# Side-chain requirements of a minibinder against a molybdenum cofactor carrier

The target was a molybdenum cofactor carrier from Bacteroidota. Its modelled site comprised a largely hydrophobic stretch of β-strand and the neighbouring loops and helices.

Target sequence: MIKSLKIISGGQTGVDRAAMDFALENNIPCSGWCPKGRRAEDGIIPLSYPLRETKESRYRERTIKNVEESQGLLVFVDGKPDKGTVLAIDQAEKRNIPTYIIYLTMNVEDQETGILSLLENSDISVINIVGPRESNNPGIYNKTKAFLEELFPRLNVATSSK

Starting binder, with two helices and 65 residues: SRDELEAALAELRAERRRQRRRRAAALRRRFGDDPEAYEEVRELKSRVNDKNWERAERRIRREGR

The predicted pose of the binder on its target:
């Protein structure tokens, strides 16, 4: 189950970009929606990221579409949640999509059980990863990428010991 | 059996209490000097976590443990 996990992200700076870079570097299937024009705060999202464009240039539509296409939502938090992050949580709640909030200031070990429980109890293989953009929480790209790099091997090991 | 189900539910509740304690400690370390941010993040996590524990409980009941 965990070995077939797919990552969905919106391609924005910060958490989104960290999730896509992590997936591509580790040959984990990934996809997602981005705004018309491949818009992000650092400019045009490179074509190397496997993203489809929504009809609108506003961020809201791609956020909703990414949640709709997922079976679970992982939310990264390191400060006050921004508006896009809250939108994703609200949309997941409306759709009964299981959600786990990851505290970047907590160790992977302390959150591993909750993440595994989410994935197993709801039979999730497609996870949407959301969180703040880099400008709203400087350093969050690096923190998110490091968290994912430590987390994913633990998910595989915990699954095999079950 | 009924005894196995009740034991599984008791262990789930104990794990929920352990997780609540860990998260509270982490939240205070991060936001101890900002009580407004502390409450905002705590309430958001509580809302999300309640649903997760309800799902875990339903799975245990469905599987008869």
């Amino acid at each position: 189950m965990i070995k077939s996990l797919k990552i969905i992200s919106g391609g924005q700076t910060g958490v989104d970009r960290a999730a896509m870079d992590f997936a591509l570097e580790n040959n984990i299937p990934c996809s997602g929606w981005c705004p018309k024009g491949r818009r992000a705060e650092d400019g045009i999202i490179p074509l190397s990221y496997p993203l489809r464009e929504t009809k609108e240039s506003r961020y809201r539509e791609r956020t909703i579409k990414n949640v709709e296409e997922s079976q679970g939502l992982l939310v990264f938090v390191d400060g006050k949640p921004d508006k896009g992050t809250v939108l994703a949580i609200d949309q997941a709640e409306k759709r009964n999509i299981p959600t786990y909030i990851i505290y970047l200031t907590m160790n992977v070990e302390d959150q591993e059980t909750g993440i595994l429980s989410l994935l197993e109890n709801s039979d999730i293989s497609v996870i949407n990863i959301v969180g703040p953009r880099e400008s709203n929480n400087p350093g969050i790209y690096n923190k998110t990428k490091a968290f994912l790099e430590e987390l994913f091997p633990r998910l595989n090991v915990a699954t095999s010991s079950k | 059996s009924r005894d196995e189900l009740e034991a599984a539910l008791a262990e789930l509740r104990a794990e929920r209490r352990r997780q609540r304690r860990r998260r509270a400690a982490a939240l205070r370390r991060r936001f101890g000097d900002d009580p407004e941010a502390y409450e905002e993040v705590r309430e958001l996590k509580s809302r999300v976590n309640d649903k997760n524990w309800e799902r875990a409980e339903r799975r245990i009941r469905r599987e008869g443990r």

None of these binders was made or assayed, and all structures and outcomes were computed. Each mutant was built on, and compared with, the working design, meaning the best one so far.

## The second helix and the central strand

The first mutant, carrying R47N and N52H in the binder's second helix, underperformed in silico. R47 had formed salt bridges with target D90 and E93, and N52 had hydrogen-bonded to the backbone of target T99. The mutant could not be placed reliably, although a short, neutral asparagine could not have kept those bridges.

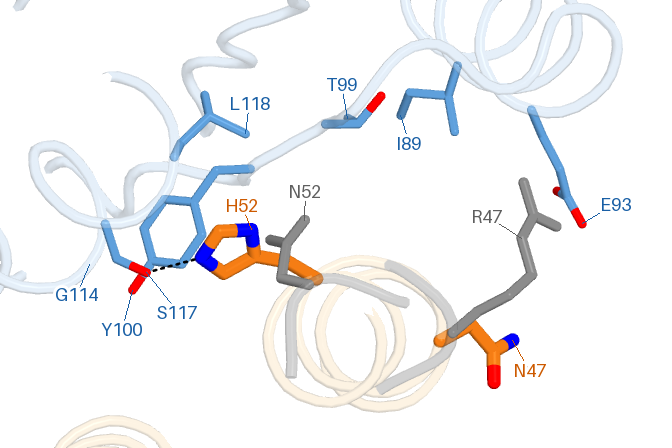
Binder R47N and N52H, with old side chains in gray, new ones in orange and target residues, including E93 and T99, in blue. Here and below, any dashes link polar atoms that lie close in one sampled model; the discussion ignores those that don't recur across predictions.

Combining E15I in the first helix with V48L in the second was predicted to weaken binding greatly. Binder E15 had only grazed target T113, whereas V48 had rested against T99 and I101 on the target's strand. No dependable binding geometry emerged to show which substitution mattered.

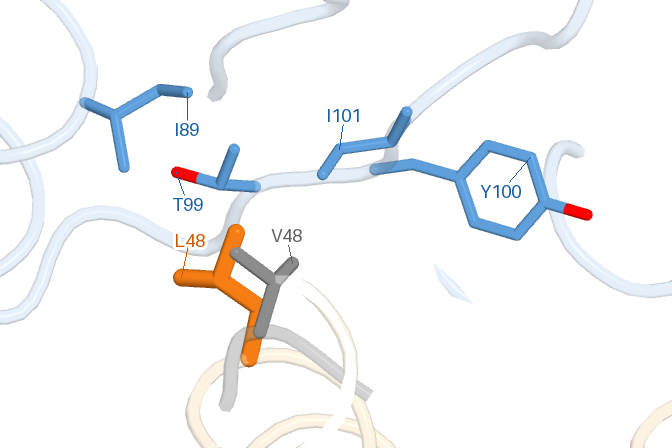
Binder V48L beside target I89, T99, Y100 and I101.

With V48L and R59Y, predicted binding was again sharply reduced. Binder R59 had hydrogen-bonded to the backbone of target E120 and N121, and the new arrangement was uncertain. The shared V48L suggested that leucine fitted poorly where the smaller, β-branched valine sat, but it was never tried alone.

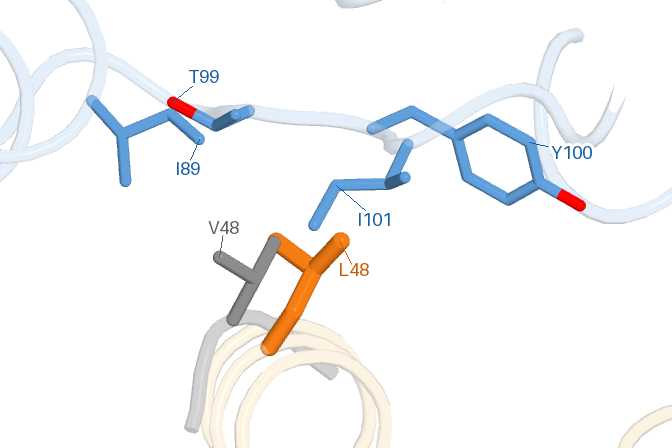
Binder V48L, overlaid on the earlier design's pose, near target T99 and I101.

The second-helix pair K45F and K51R outperformed the starting design in silico by a wide margin and became the working design. F45 kept lysine's contacts with target I101 and Y103 and also reached V77, while position 51 still only brushed target E93. Covering a hydrophobic patch with an uncharged ring was the likelier explanation, though the substitutions were not separated.

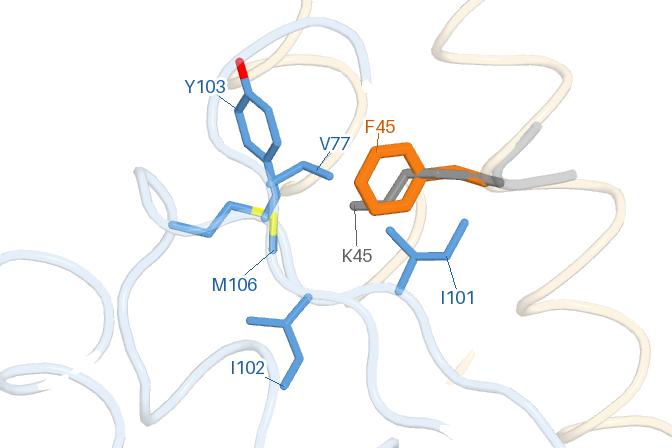
Binder K45F among target V77, I101 and Y103.

V48K with N49F was expected to reduce affinity severely. K48 gained a salt bridge with target E93 but lost valine's contact with I101. Binder N49 had lain against target Y100 and hydrogen-bonded to the I101 backbone, whereas F49 found no lasting partner. The new charge pair apparently could not replace this hold on the strand.

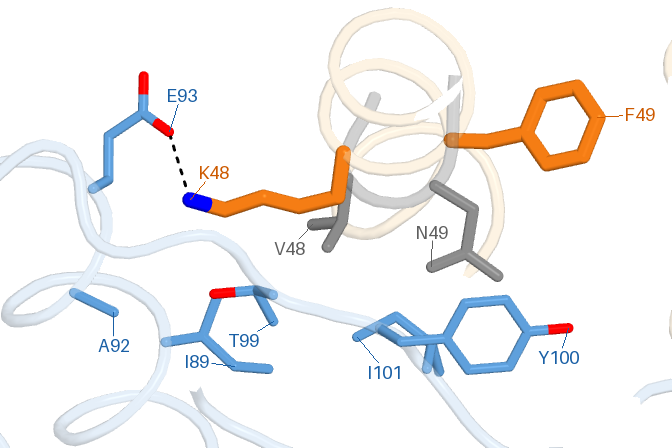
Binder V48K and N49F with target E93, T99, Y100 and I101.

## The flanks of the strand and the adjoining loop

Predicted binding was reduced by E15Q and R51F. Binder Q15 added a hydrogen bond to target T113, while F51 lost arginine's marginal contact with target E93. These contacts did not readily explain the decline.

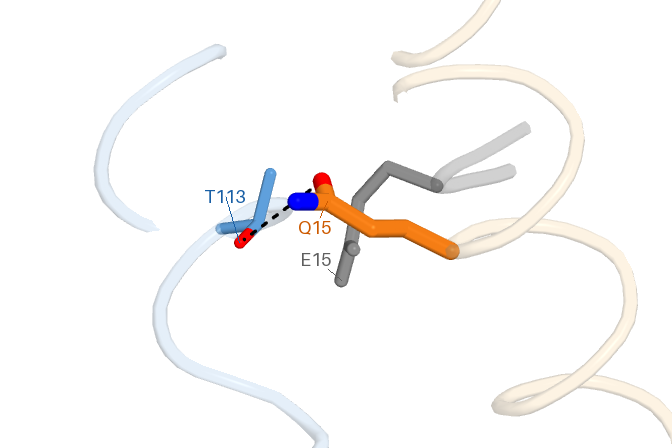
Binder E15Q beside target T113.

F45M together with R59F left predicted binding essentially unchanged, and neither was carried forward. M45 still touched target I101 and Y103, though not V77. F59 lay against target N121 but gave up a backbone hydrogen bond there and a salt bridge with D123. Methionine may thus have been an adequate hydrophobic substitute, unless opposing effects cancelled.

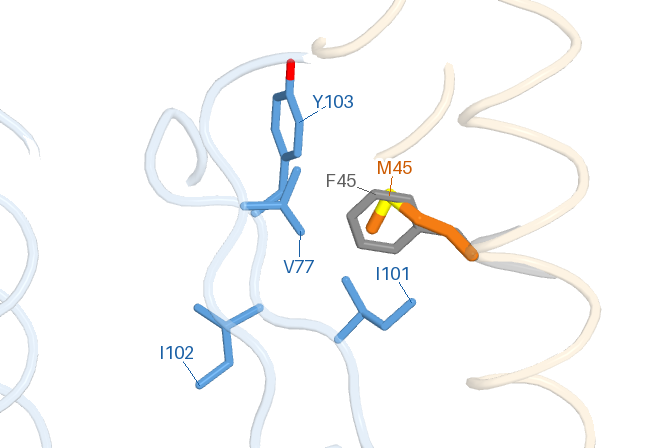
Binder F45M with target V77, I101 and Y103.

The first-helix mutant bearing R23Q and L27N underperformed in silico. Q23 stayed against target M106 and N27 gained a hydrogen bond to target Y103, but binder N52 lost its bond to the target's T99 backbone. Leucine's nonpolar surface may have suited the Y103 ring better than an amide did.

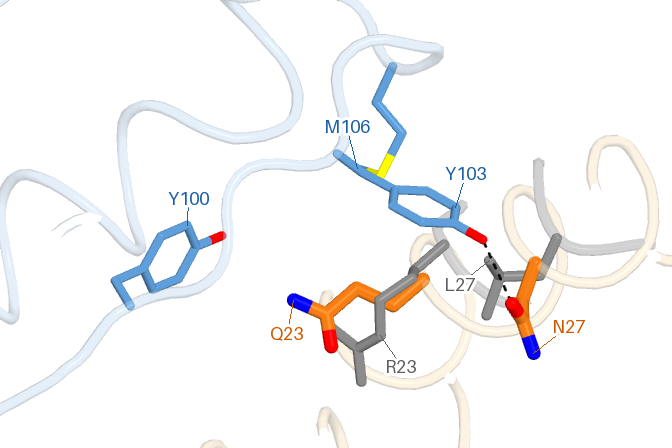
Binder R23Q and L27N near target Y100, Y103 and M106.

A large loss of affinity was predicted for E40D with L44G. Binder E40 had paired with target K80, and L44 had nestled among target P81, I89 and I101. No trustworthy complex was obtained. Aspartate has a shorter reach, and glycine both removes packing and destabilizes helices, so either could have contributed.

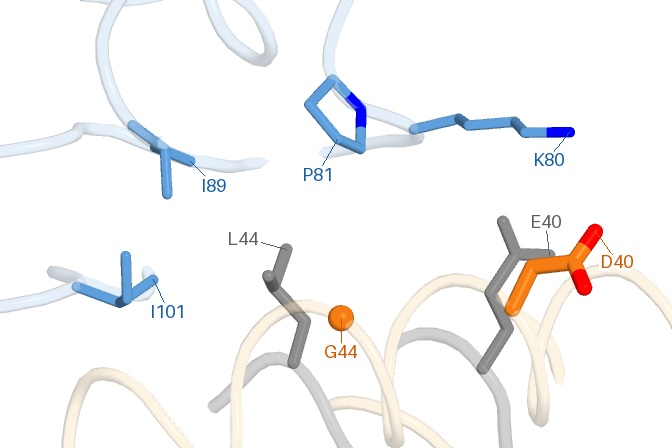
Binder E40D and L44G with target K80, P81, I89 and I101.

E40A and R55Y were likewise predicted to weaken binding markedly. Alanine abolished the salt bridge with target K80, while Y55 left arginine's place against target P98 and merely skimmed N121. Both mutants at position 40 were consistent with a need for glutamate's charge and length, though neither isolated it.

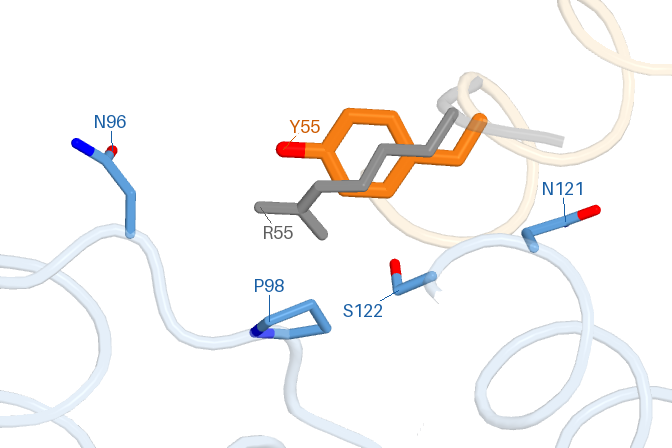
Binder R55Y near target P98 and N121.

On its own, R30Y in the first helix reduced predicted binding. Tyrosine kept the contact with target Y103, added D78, G79 and T105, and hydrogen-bonded to the D78 backbone. However, binder Q19 lost its bond to target Y100 and binder F31 parted from target K80, suggesting that accommodating the ring carried costs elsewhere.

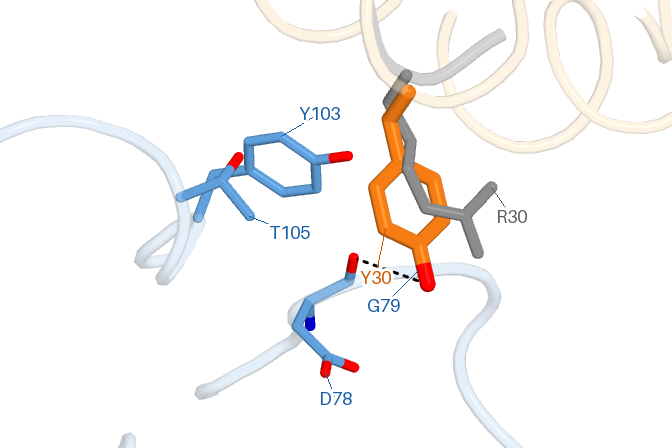
Binder R30Y among target D78, G79, Y103 and T105.

The mutant combining L27Y and W53F underperformed in silico. Y27 hydrogen-bonded to target Y103, but neighbouring first-helix contacts shifted, and F53 lost tryptophan's contact with target G114. As with asparagine, a new hydrogen bond from position 27 did not ensure a better design.

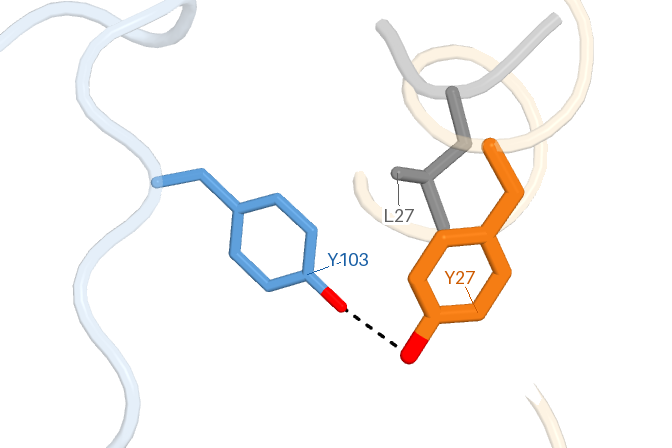
Binder L27Y beside target Y103.

## The target helix around D110 and the interface margins

The single substitution Q19N was expected to enhance affinity and entered the working design. The shorter amide hydrogen-bonded to the backbone of target D110 in place of Y100. Binder N52 meanwhile settled against target Y100 and moved its backbone bond from T99 to G114. The gain plausibly came from closer engagement of this target helix.

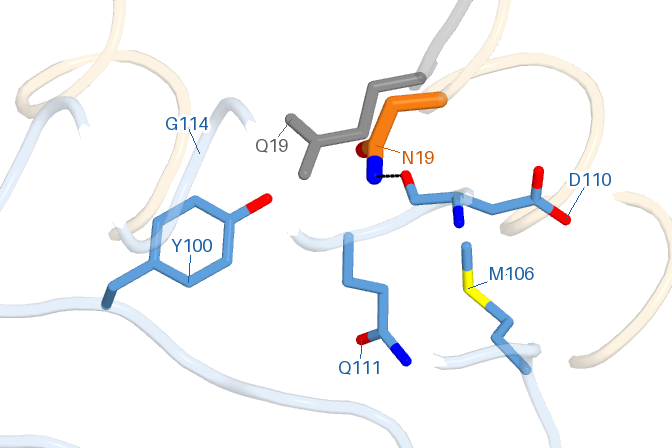
Binder Q19N with target Y100, D110 and G114.

Introducing N19L and R22L was predicted to weaken binding. L19 could not hydrogen-bond to the backbone of target D110, and L22 touched that aspartate without arginine's salt bridge. Binder E15 and R18 gained hydrogen bonds to the same helix, apparently too little to offset placing nonpolar groups beside a charge.

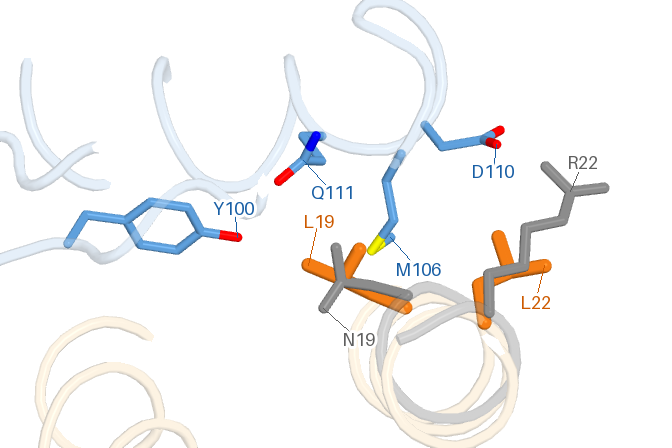
Binder N19L and R22L near target M106, D110 and Q111.

R51K and W53F, both chemically conservative, together reduced predicted binding. In the working design, R51 now formed a salt bridge with target E93, which lysine did not maintain. The smaller F53 ring touched target G114 but no longer T113. Reach may have mattered at both positions.

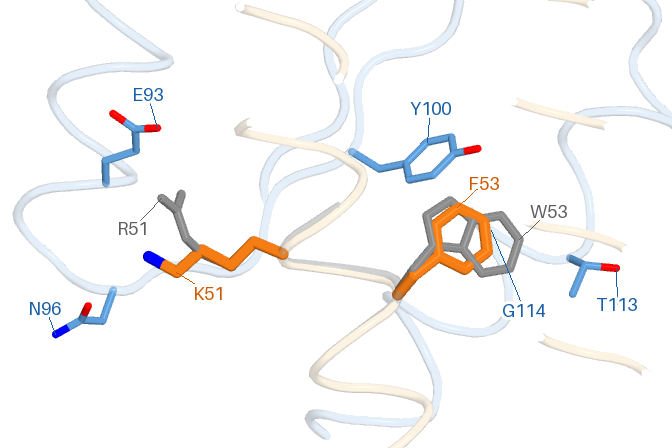
Binder R51K and W53F with target E93, T113 and G114.

Predicted binding was improved by F31Y with V41M, and both were retained. M41 kept valine's contact with target K80 and extended to G79, while Y31 sat only loosely near this loop, where phenylalanine had touched G79. Flexible methionine may have followed the loop more closely, although its contribution was not isolated.

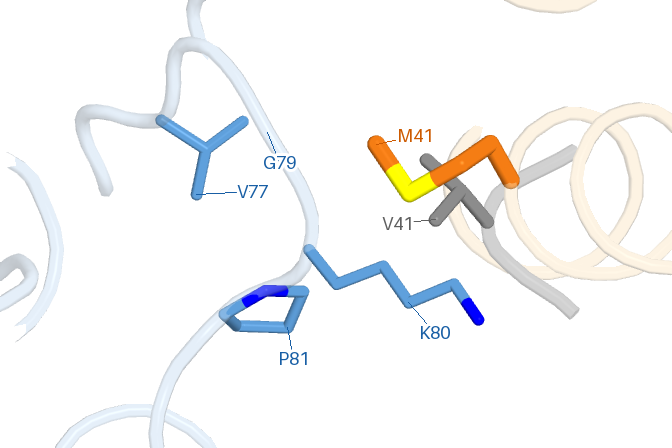
Binder V41M beside target G79, K80 and P81.

R22L paired with W53F underperformed the new working design in silico. The salt bridge from position 22 to target D110 disappeared, as did the contact from position 53 to target T113. Both losses echoed earlier mutants, but their separate costs remained unknown.

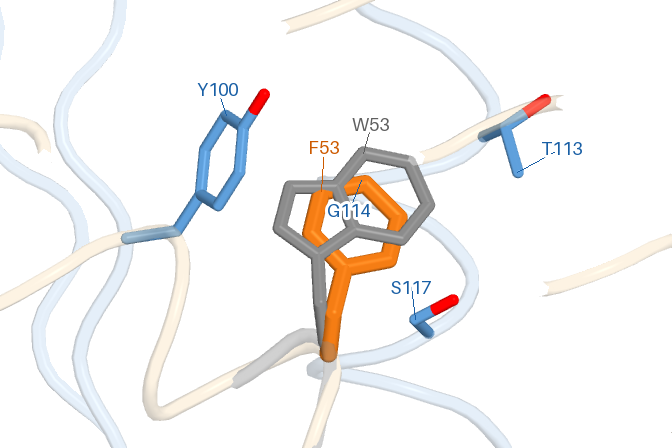
Binder W53F near target T113 and G114.

## The interface as a whole

The best design carried Q19N, F31Y, V41M, K45F and K51R. It was predicted to bind far better than the starting design, with a confidently modelled interface.

Final sequence: SRDELEAALAELRAERRRNRRRRAAALRRRYGDDPEAYEEMRELFSRVNDRNWERAERRIRREGR

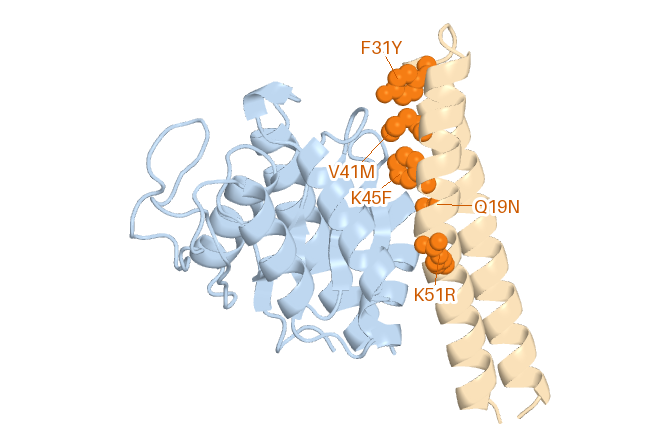
The final complex, with the target pale blue, the binder pale orange and side chains differing from the start as orange spheres.

The predictions favored a hydrophobic centre over target I101: leucine at binder position 44, compact valine at 48 and phenylalanine, or perhaps methionine, at 45. Binder L27 against target Y103, M41 against the G79–K80 loop and W53 over T113 and G114 extended this surface. Asparagines at binder positions 19, 49 and 52 supplied hydrogen bonds to the target's backbone.

Around this centre, the favored designs matched charges, pairing binder E40 with target K80, R18 and R22 with target D110, and R47 and R51 with target E93. Although most evidence came from paired substitutions, the predictions argued against enlarging V48, reducing L44 to glycine, shortening E40 or W53, placing tyrosine at 27 or 30, and giving positions 19, 22 or 49 hydrophobic side chains.